# Shaping a minibinder against a DinB-like protein

The starting design is a 72-residue helical minibinder that lays its first helix against a DinB-like domain-containing protein from unclassified Armatimonadota. The target sequence may be just one domain of that protein.

Target: MNTFDDAVREWVSGAMSCYISDLSALTHEQLAASPAGHGRAAYDYSYEVAVVNDRIAQRMSGIEPEPWPFEGWMVCPDEYRDPEKISARVADSLEKILAAWDGLSAEDRMKPIETQNGTQYPVGMMHFASMHTMYHGGQLNLVQAMAGDLEVHWS

Starting binder: SDEEEKYEKQIFLWGMLFMVRFLKKKMGLPEEKAEELMDEVYELLDKENPTFEEINEVMQKIIEAAYELAEQ

Predicted complex (target, then binder):
């Protein structure tokens, strides 16, 4: 895959796959804990990764998402506070964002999308998704390191 | 607080490690370059209190490496 569009897709897919692998290495206790007594729980920012991806998928599909429902940091709902369920939720969001990207023609990927938050481009949305995932991937790795796990869990 | 700021800096540094490892493992960044970048991040992790300017300088090197890969 050597086209620009294939590279954009691979960055998101690759970053998300690495994230899910690292996420799968954490126990319920680790996912629920507030690191250092004030950090966000991994359940919460992992759910945020999924919701952000879903919203990007909606915008690329021509649907304006409902307003962001939280006044502050997102909190993972009880439904997904289970290791298998949060991983599945994140994986589902990857499927949705890739499907939305794949559903755009090459021409449409170059066109701006008007949103509540201004003009955005599909490539910019995909880059944001990958960077947002990698940032929170660092948070996961810090949780793992604090528990003594310095392994890379990616295949 | 100072503790919260130090924790936020650790999050940035670990995110940078994630990014370099990703570039190496999935995007073809040469191992020698990846080791160089990771050593720079680990040097910052070993400091008692690195500045955001020092952190951002290393982040710029990582971003530049990513752009060079995308041009290939």
């Amino acid at each position: 895959m050597n086209t620009f569009d294939d590279a954009v897709r691979e960055w998101v897919s690759g970053a998300m796959s690495c994230y899910i692998s690292d996420l799968s290495a954490l126990t319920h206790e680790q996912l629920a804990a507030s690191p250092a007594g004030h950090g966000r729980a991994a359940y919460d920012y992992s759910y945020e990764v999924a919701v952000v991806n879903d919203r990007i998928a909606q915008r690329m599909s021509g649907i304006e998402p409902e307003p962001w429902p939280f006044e502050g940091w997102m909190v993972c709902p009880d439904e997904y506070r289970d290791p298998e369920k949060i991983s599945a939720r994140v994986a589902d969001s990857l499927e949705k964002i890739l499907a939305a990207w794949d559903g755009l023609s090459a021409e449409d990927r170059m066109k701006p999308i008007e949103t509540q938050n201004g003009t955005q481009y599909p490539v910019g949305m995909m880059h944001f998704a990958s960077m947002h995932t990698m940032y929170h991937g660092g948070q996961l790795n810090l949780v793992q390191a604090m528990a003594g796990d310095l392994e890379v869990h990616w295949s | 607080s100072d503790e919260e700021e130090k924790y936020e800096k650790q999050i940035f540094l670990w995110g940078m490690l994630f990014m370099v490892r990703f570039l190496k493992k999935k995007m073809g960044l040469p191992e020698e370059k990846a080791e160089e970048l990771m050593d720079e991040v680990y040097e910052l992790l070993d400091k008692e209190n690195p500045t955001f300017e020092e952190i951002n300088e290393v982040m710029q090197k990582i971003i530049e490496a990513a752009y060079e890969l995308a041009e290939q």

At one end of the contact, binder Tyr7 and Trp14 meet target Leu142. In the middle, binder Phe18 and Phe22 lie against target Met134 and Trp154. At the other end, binder Leu23 and Met27 touch target Trp11, as does Ala66 from the binder's third helix.

Every structure and outcome here comes from computer prediction, with nothing measured in a laboratory. Each mutant carries replacements in the binder and is compared with the reference, the best design so far.

## Glutamine 10 to isoleucine, phenylalanine 22 to tyrosine, methionine 27 to tyrosine

Gln10 grazes target Leu142, Phe22 nestles among target Trp11, Gly14, Ala15, Met134 and Trp154, and Met27 touches target Glu10 and Trp11. How will these replacements fare?

Prediction: The mutant ranks lower, with no reliable placement. A hydroxyl may suit the nonpolar surroundings of position 22 poorly, though any of the replacements could be responsible.

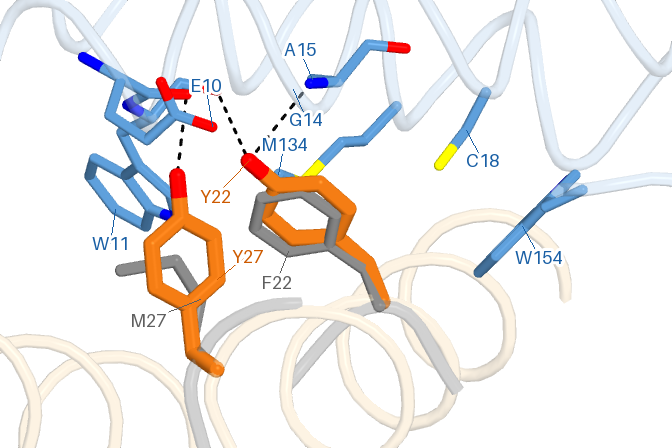
Phenylalanine 22 and methionine 27 to tyrosine near target Trp11 and Trp154, with old side chains gray, new ones orange and target residues blue. The close-ups each come from a single predicted structure, whose polar contacts are dashed; the text follows the consensus of the predictions, so the two can differ.

## Phenylalanine 12 to lysine, methionine 27 to phenylalanine, asparagine 49 to aspartate

Phe12 rests against target Tyr135, Met27 meets target Glu10 and Trp11, and Asn49 sits in a loop without lasting contact. What do you expect?

Prediction: This mutant ranks higher and becomes the reference. Phe27 keeps the same partners, Lys12 only brushes target Tyr135, and Asp49 stays clear. The contacts do not explain the gain.

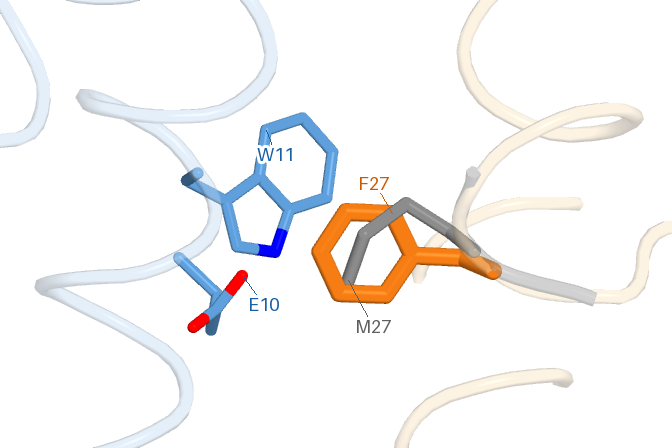
Methionine 27 to phenylalanine beside target Glu10 and Trp11.

## Phenylalanine 27 to lysine, methionine 59 to phenylalanine

Phe27 lies against target Glu10 and Trp11, while Met59, in the third helix, has no regular partner. What happens when one ring goes and another arrives?

Prediction: The pair is predicted to be helpful and is carried forward. Lys27 forms a salt bridge with target Glu10 while still touching target Trp11, and Phe59 reaches target Met131. Binder Lys26 also regains a hydrogen bond to the backbone of target Ser155. Charge pairing or added nonpolar contact could account for the rise.

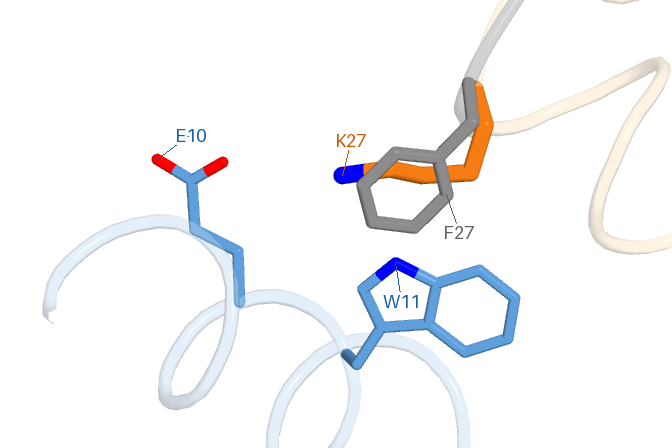
Phenylalanine 27 to lysine beside target Glu10 and Trp11.

## Glutamate 71 to leucine

Glu71, near the binder's end, makes no lasting contact with the target. Does its identity matter?

Prediction: The mutant ranks lower. Leu71 finds no partner either, so contacts offer no explanation. An exposed hydrophobic group may simply suit the site less than a charge.

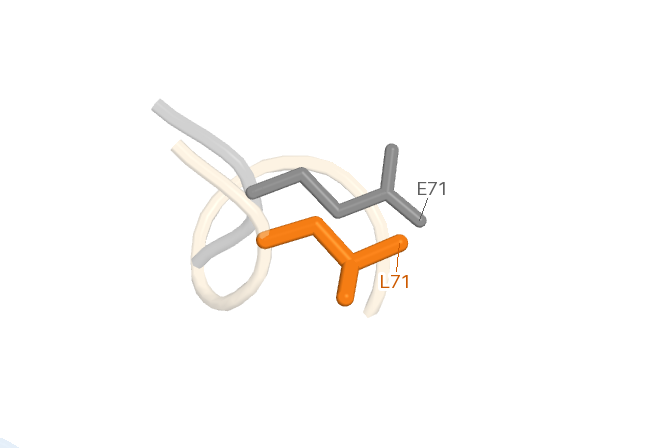
Glutamate 71 to leucine, with no target residue close enough to draw.

## Tyrosine 7 to methionine, isoleucine 11 to threonine

Tyr7 touches target Gly39 and Leu142, and Ile11 touches target Tyr135 and Gln139. How do smaller side chains do here?

Prediction: Together they are predicted to be harmful. Thr11 keeps its partners, but Met7 only skims target Pro35, Ala36 and His38. Although binder Gln10 now meets target Leu142, losing the ring is a plausible cost.

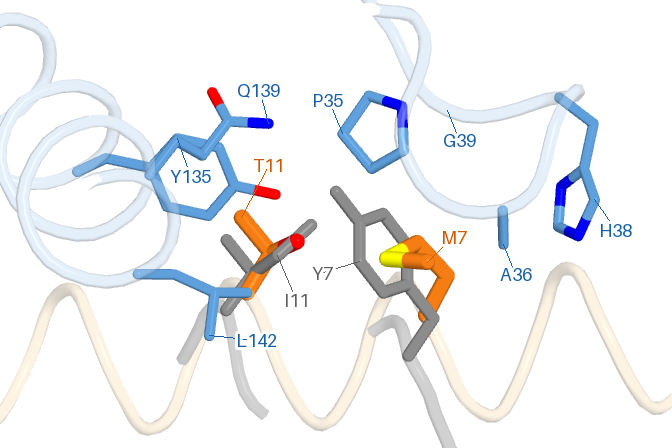
Tyrosine 7 to methionine and isoleucine 11 to threonine near target Gly39, Tyr135, Gln139 and Leu142.

## Arginine 21 to glutamate, lysine 26 to leucine, phenylalanine 59 to leucine

Arg21 lies along target Val152 and Trp154. Lys26 touches target Cys18 and bonds to the backbone of target Ser155, while Phe59 meets target Met131. Where does this mutant land?

Prediction: It ranks far lower, and no dependable complex emerges. Removing two positive charges near the target's tail may contribute, but the effects cannot be separated.

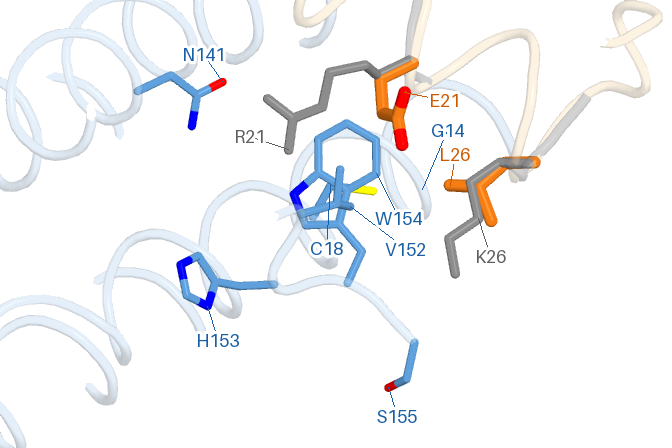
Arginine 21 to glutamate and lysine 26 to leucine, overlaid on the reference pose near target Cys18, Val152, Trp154 and Ser155.

## Phenylalanine 18 to tyrosine

Phe18 sits among target Cys18, Met134, Gly137 and Trp154. What does one added hydroxyl do?

Prediction: The mutant ranks far higher and takes over as the reference. Tyr18 keeps those neighbours, adds target Gly138 and Asn141, and hydrogen bonds to target Asp22 and the backbone of target Cys18 and Tyr19. The ring apparently fills a nonpolar pocket while delivering its hydroxyl to polar partners at the far end.

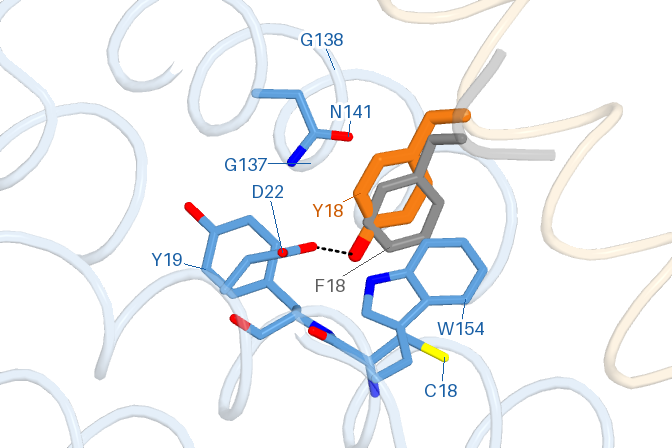
Phenylalanine 18 to tyrosine among target Cys18, Tyr19, Asp22 and Trp154.

## Isoleucine 11 to serine, lysine 27 to methionine

Ile11 rests against target Tyr135 and Gln139, and in the current reference Lys27 touches only target Trp11. How does this exchange of polar and nonpolar groups turn out?

Prediction: It ranks higher, and both replacements are kept. Ser11 retains its neighbours and hydrogen bonds to target Gln139, while Met27 touches target Glu10 and Trp11. Binder Lys12 settles against target Tyr135, and binder Tyr67 bonds to target His127. The added hydrogen bonds may help, but neither replacement earns sole credit.

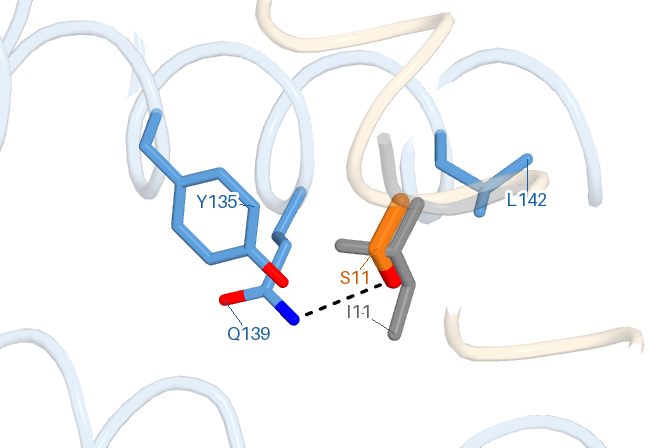
Isoleucine 11 to serine beside target Tyr135, Gln139 and Leu142.

## Methionine 19 to arginine, leucine 23 to alanine, alanine 66 to glycine

Met19 spans target Met131, Met134 and Tyr135, while Leu23 and Ala66 touch target Trp11. What follows when all three change?

Prediction: The combination is predicted to be harmless, ranking about level, and the reference stays. Arg19 keeps only target Met134, Ala23 grazes target Trp11, and Gly66 loses touch. Binder Tyr67 also drops its hydrogen bond. These contacts seem dispensable, unless some effects cancel.

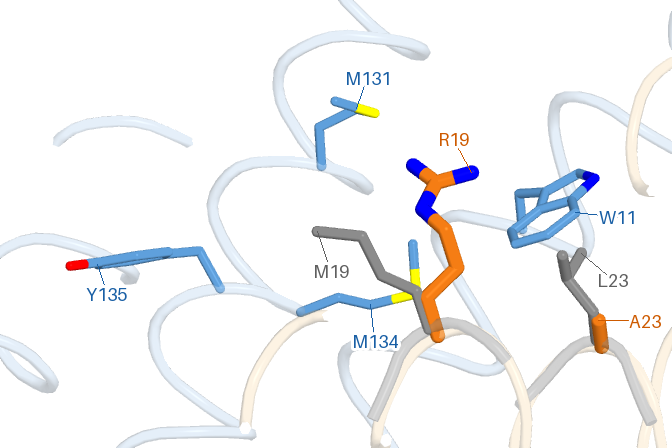
Methionine 19 to arginine and leucine 23 to alanine near target Trp11, Met131, Met134 and Tyr135.

## Arginine 21 to glutamine, methionine 27 to aspartate

Arg21 covers target Val152 and Trp154, and Met27 meets target Glu10 and Trp11. Will shorter polar side chains serve?

Prediction: The mutant ranks lower. Gln21 keeps only target Trp154, and Asp27 trades its packing for a hydrogen bond to target Trp11. Shorter reach, or a negative charge near target Glu10, could be the cost.

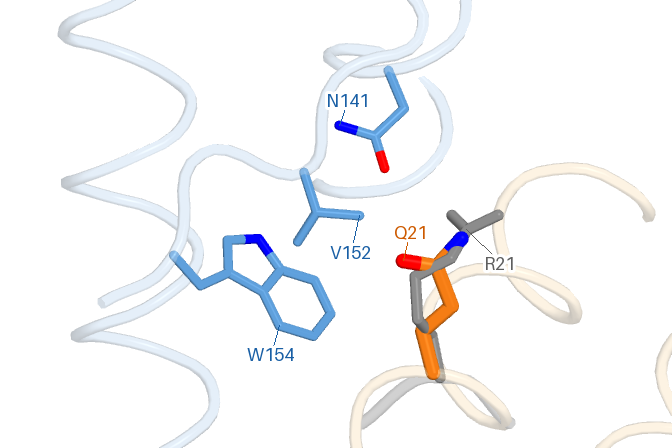
Arginine 21 to glutamine near target Asn141, Val152 and Trp154.

## Glutamate 3 to tyrosine, tyrosine 18 to glutamine

Glu3 brushes target His38, while Tyr18 fills its pocket and bonds to target Asp22. How does glutamine compare as a hydrogen-bonding group?

Prediction: This pair is predicted to be very harmful. Tyr3 merely grazes target Ala36. Gln18 bonds to target Asn141 but loses target Cys18, Tyr19 and Asp22, and binder Arg21 and Lys25 leave target Val152. Glutamine is probably too short and slender for the pocket.

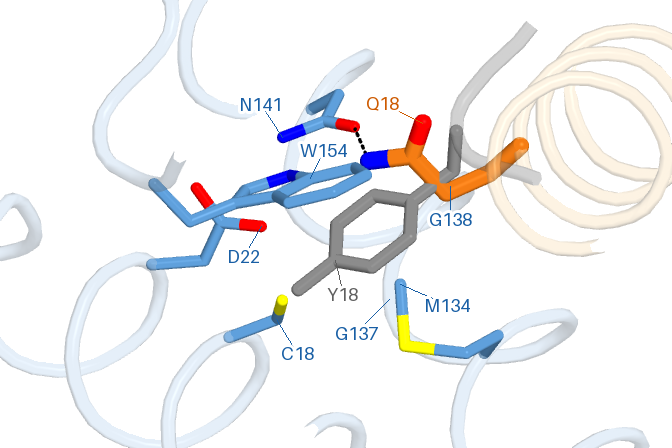
Tyrosine 18 to glutamine near target Asp22, Met134, Asn141 and Trp154.

## Tyrosine 7 to alanine, methionine 27 to leucine

Tyr7 now touches target Pro35, Gly39 and Leu142, and Met27 meets target Glu10 and Trp11. What comes of altering both ends of the helix?

Prediction: The mutant ranks far lower. Ala7 loses contact, Leu27 keeps only target Trp11, and binder Glu4 leaves target His38. Binder Arg21 gains a hydrogen bond to target Asn141, but the missing ring plausibly outweighs it, echoing the Met7 mutant.

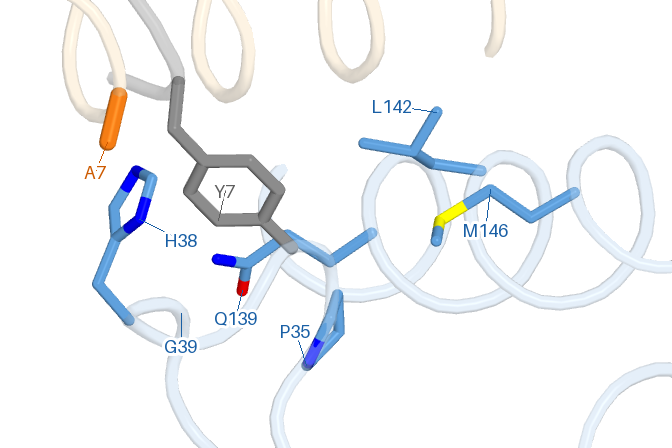
Tyrosine 7 to alanine near target Pro35, His38, Gly39 and Leu142.

## Glutamate 3 to proline, glycine 15 to leucine, leucine 23 to alanine

Glu3 skims target His38, Gly15 lightly meets target Met134, Tyr135 and Gly138, and Leu23 touches target Trp11. What is your guess?

Prediction: Ranking far lower, this mutant has no trustworthy placement. Ala23 appeared earlier in a tolerated combination, so suspicion falls on Leu15, which may crowd the target helix. Pro3 cannot be excluded.

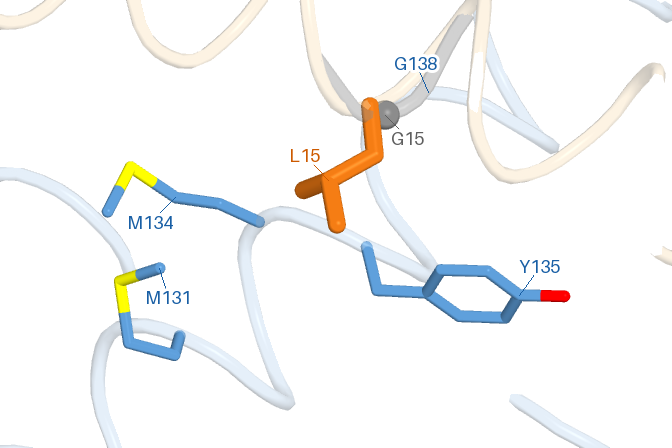
Glycine 15 to leucine, overlaid on the reference pose near target Met134, Tyr135 and Gly138.

## Tyrosine 18 to glutamate, leucine 23 to proline

Tyr18 bonds to target Asp22, and Leu23 rests against target Trp11. How does the interface respond?

Prediction: The replacements are predicted to be strongly harmful. The binder shifts, Glu18 lies near the like charge of target Asp22, and Pro23 touches target Trp154 instead. Charge repulsion and a proline distorting the helix are both likely contributors.

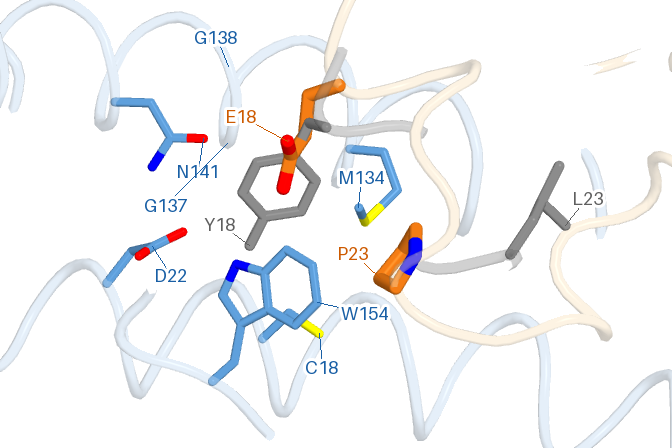
Tyrosine 18 to glutamate and leucine 23 to proline near target Asp22, Met134 and Trp154.

## Glutamate 3 to asparagine, tyrosine 18 to glutamate, arginine 21 to phenylalanine

Glu3 grazes target His38, Tyr18 reaches target Asp22, and Arg21 lies along target Val152 and Trp154. How does glutamate 18 do in this company?

Prediction: The mutant ranks far lower and cannot be placed with confidence. Its shared feature with the previous mutant is Glu18, which strengthens the case against an acid here without isolating it.

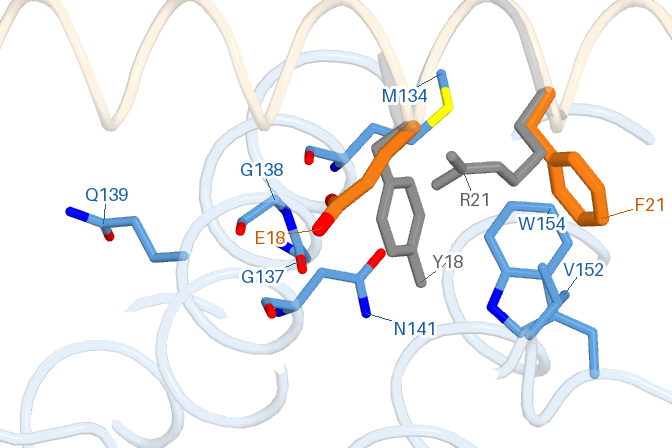
Tyrosine 18 to glutamate and arginine 21 to phenylalanine, overlaid on the reference pose near target Met134, Val152 and Trp154.

## Tyrosine 7 to histidine, tyrosine 18 to tryptophan

Tyr7 meets target Pro35, Gly39 and Leu142, while Tyr18 sits between target Met134 and Trp154. Can other aromatic rings stand in?

Prediction: This mutant ranks far lower, with its binding position unresolved. Tryptophan lacks the hydroxyl and may be too wide for the pocket, while histidine offers less nonpolar surface.

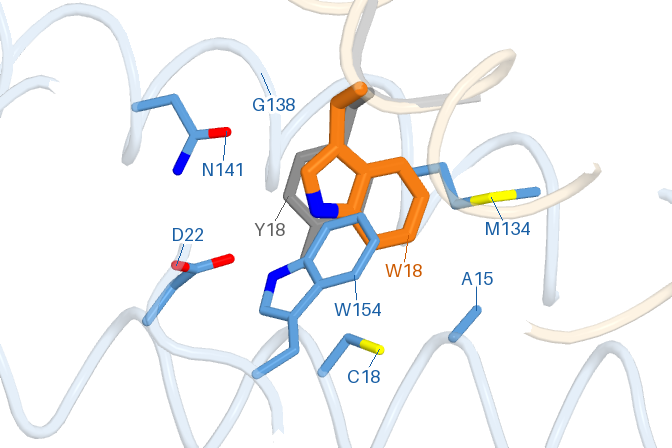
Tyrosine 18 to tryptophan, overlaid on the reference pose near target Cys18, Asp22, Met134 and Trp154.

## Leucine 23 to isoleucine

Leu23 touches target Trp11. What difference does an isomer make?

Prediction: The replacement is predicted to be very harmful. Ile23 loses that contact and its neighbours rearrange, with binder Phe22 leaving target Trp154 and binder Tyr18 no longer resting against target Cys18. Since alanine was tolerated in one combination, lost contact alone seems insufficient. Branching close to the backbone may disturb the helix's fit.

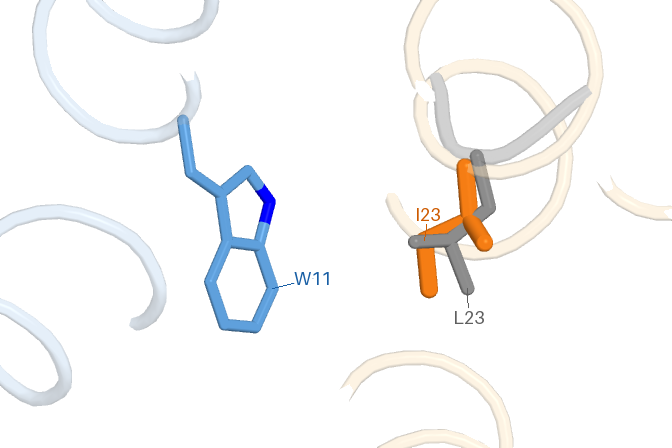
Leucine 23 to isoleucine near target Trp11.

## Serine 11 to lysine, methionine 27 to isoleucine, isoleucine 63 to leucine

Ser11 touches target Tyr135 and bonds to target Gln139, Met27 meets target Glu10 and Trp11, and Ile63 rests against target Met131. How does this set rank?

Prediction: It ranks far lower. Lys11 touches only target Gln139, without the hydrogen bond, Ile27 keeps only target Trp11, and Leu63 just brushes target Met131. The losses may add up, and no single cause stands out.

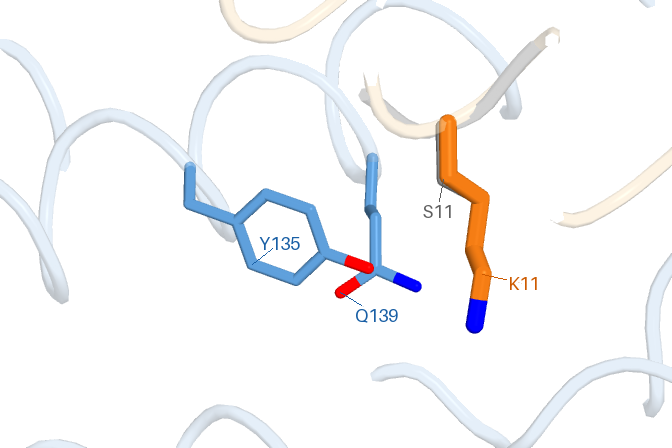
Serine 11 to lysine beside target Tyr135 and Gln139.

## Lysine 26 to tryptophan

Lys26 lies against target Cys18. What does a large ring bring?

Prediction: The mutant ranks lower. Trp26 keeps that contact, while binder Lys25 trades target Val152 for a hydrogen bond to the backbone of target Ser155. Binder Glu4 and Lys12 lose their partners, suggesting that the bulk nudges the helix without finding new surface.

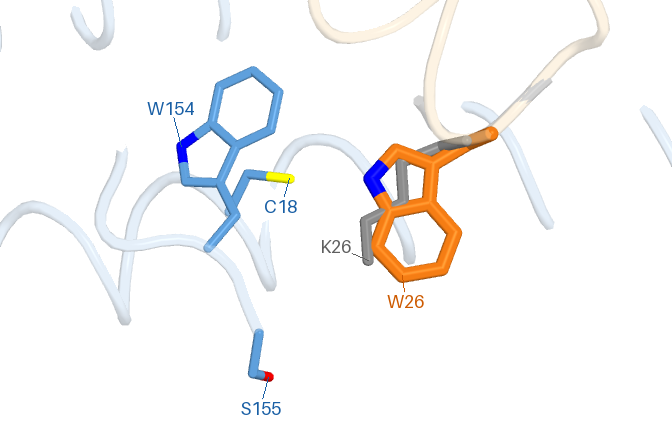
Lysine 26 to tryptophan near target Cys18, Trp154 and Ser155.

## What the target asks of a binder

The best design overall is the mutant that introduced Ser11 and restored Met27. It ranks far higher than the start, with a confidently predicted interface, and also carries Lys12, Tyr18, Asp49 and Phe59.

Final binder: SDEEEKYEKQSKLWGMLYMVRFLKKKMGLPEEKAEELMDEVYELLDKEDPTFEEINEVFQKIIEAAYELAEQ

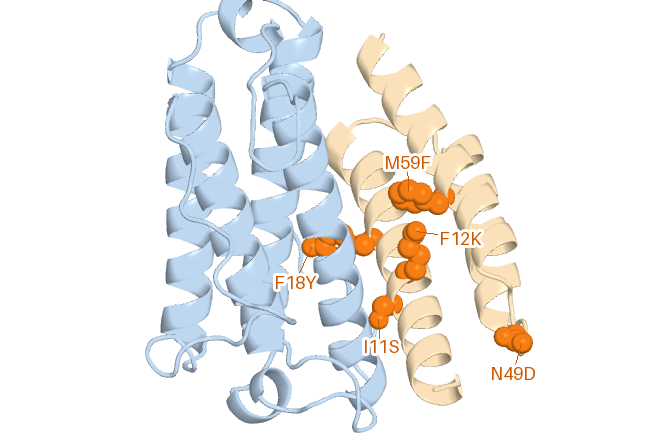
The final complex, with the target pale blue, the binder pale orange and side chains that differ from the start as orange spheres.

The predictions most clearly favor tyrosine at binder position 18, with its ring between target Met134 and Trp154 and its hydroxyl reaching target Asp22. Binder Trp14, never varied, and Phe22 supply broad aromatic contacts on either side.

With less certainty, since these positions changed only in combinations, the predictions favor tyrosine at binder position 7 against target Leu142, serine at 11 beside target Gln139, and glycine at 15. They also lean toward arginine at 21 along target Trp154 and a long, flexible side chain at 27 beside target Glu10 and Trp11.

Single replacements argue against isoleucine for binder Leu23, tryptophan for Lys26 and leucine for Glu71. Combined ones caution against an acid at binder position 18, bulk at 15 and proline in the middle of the binding helix.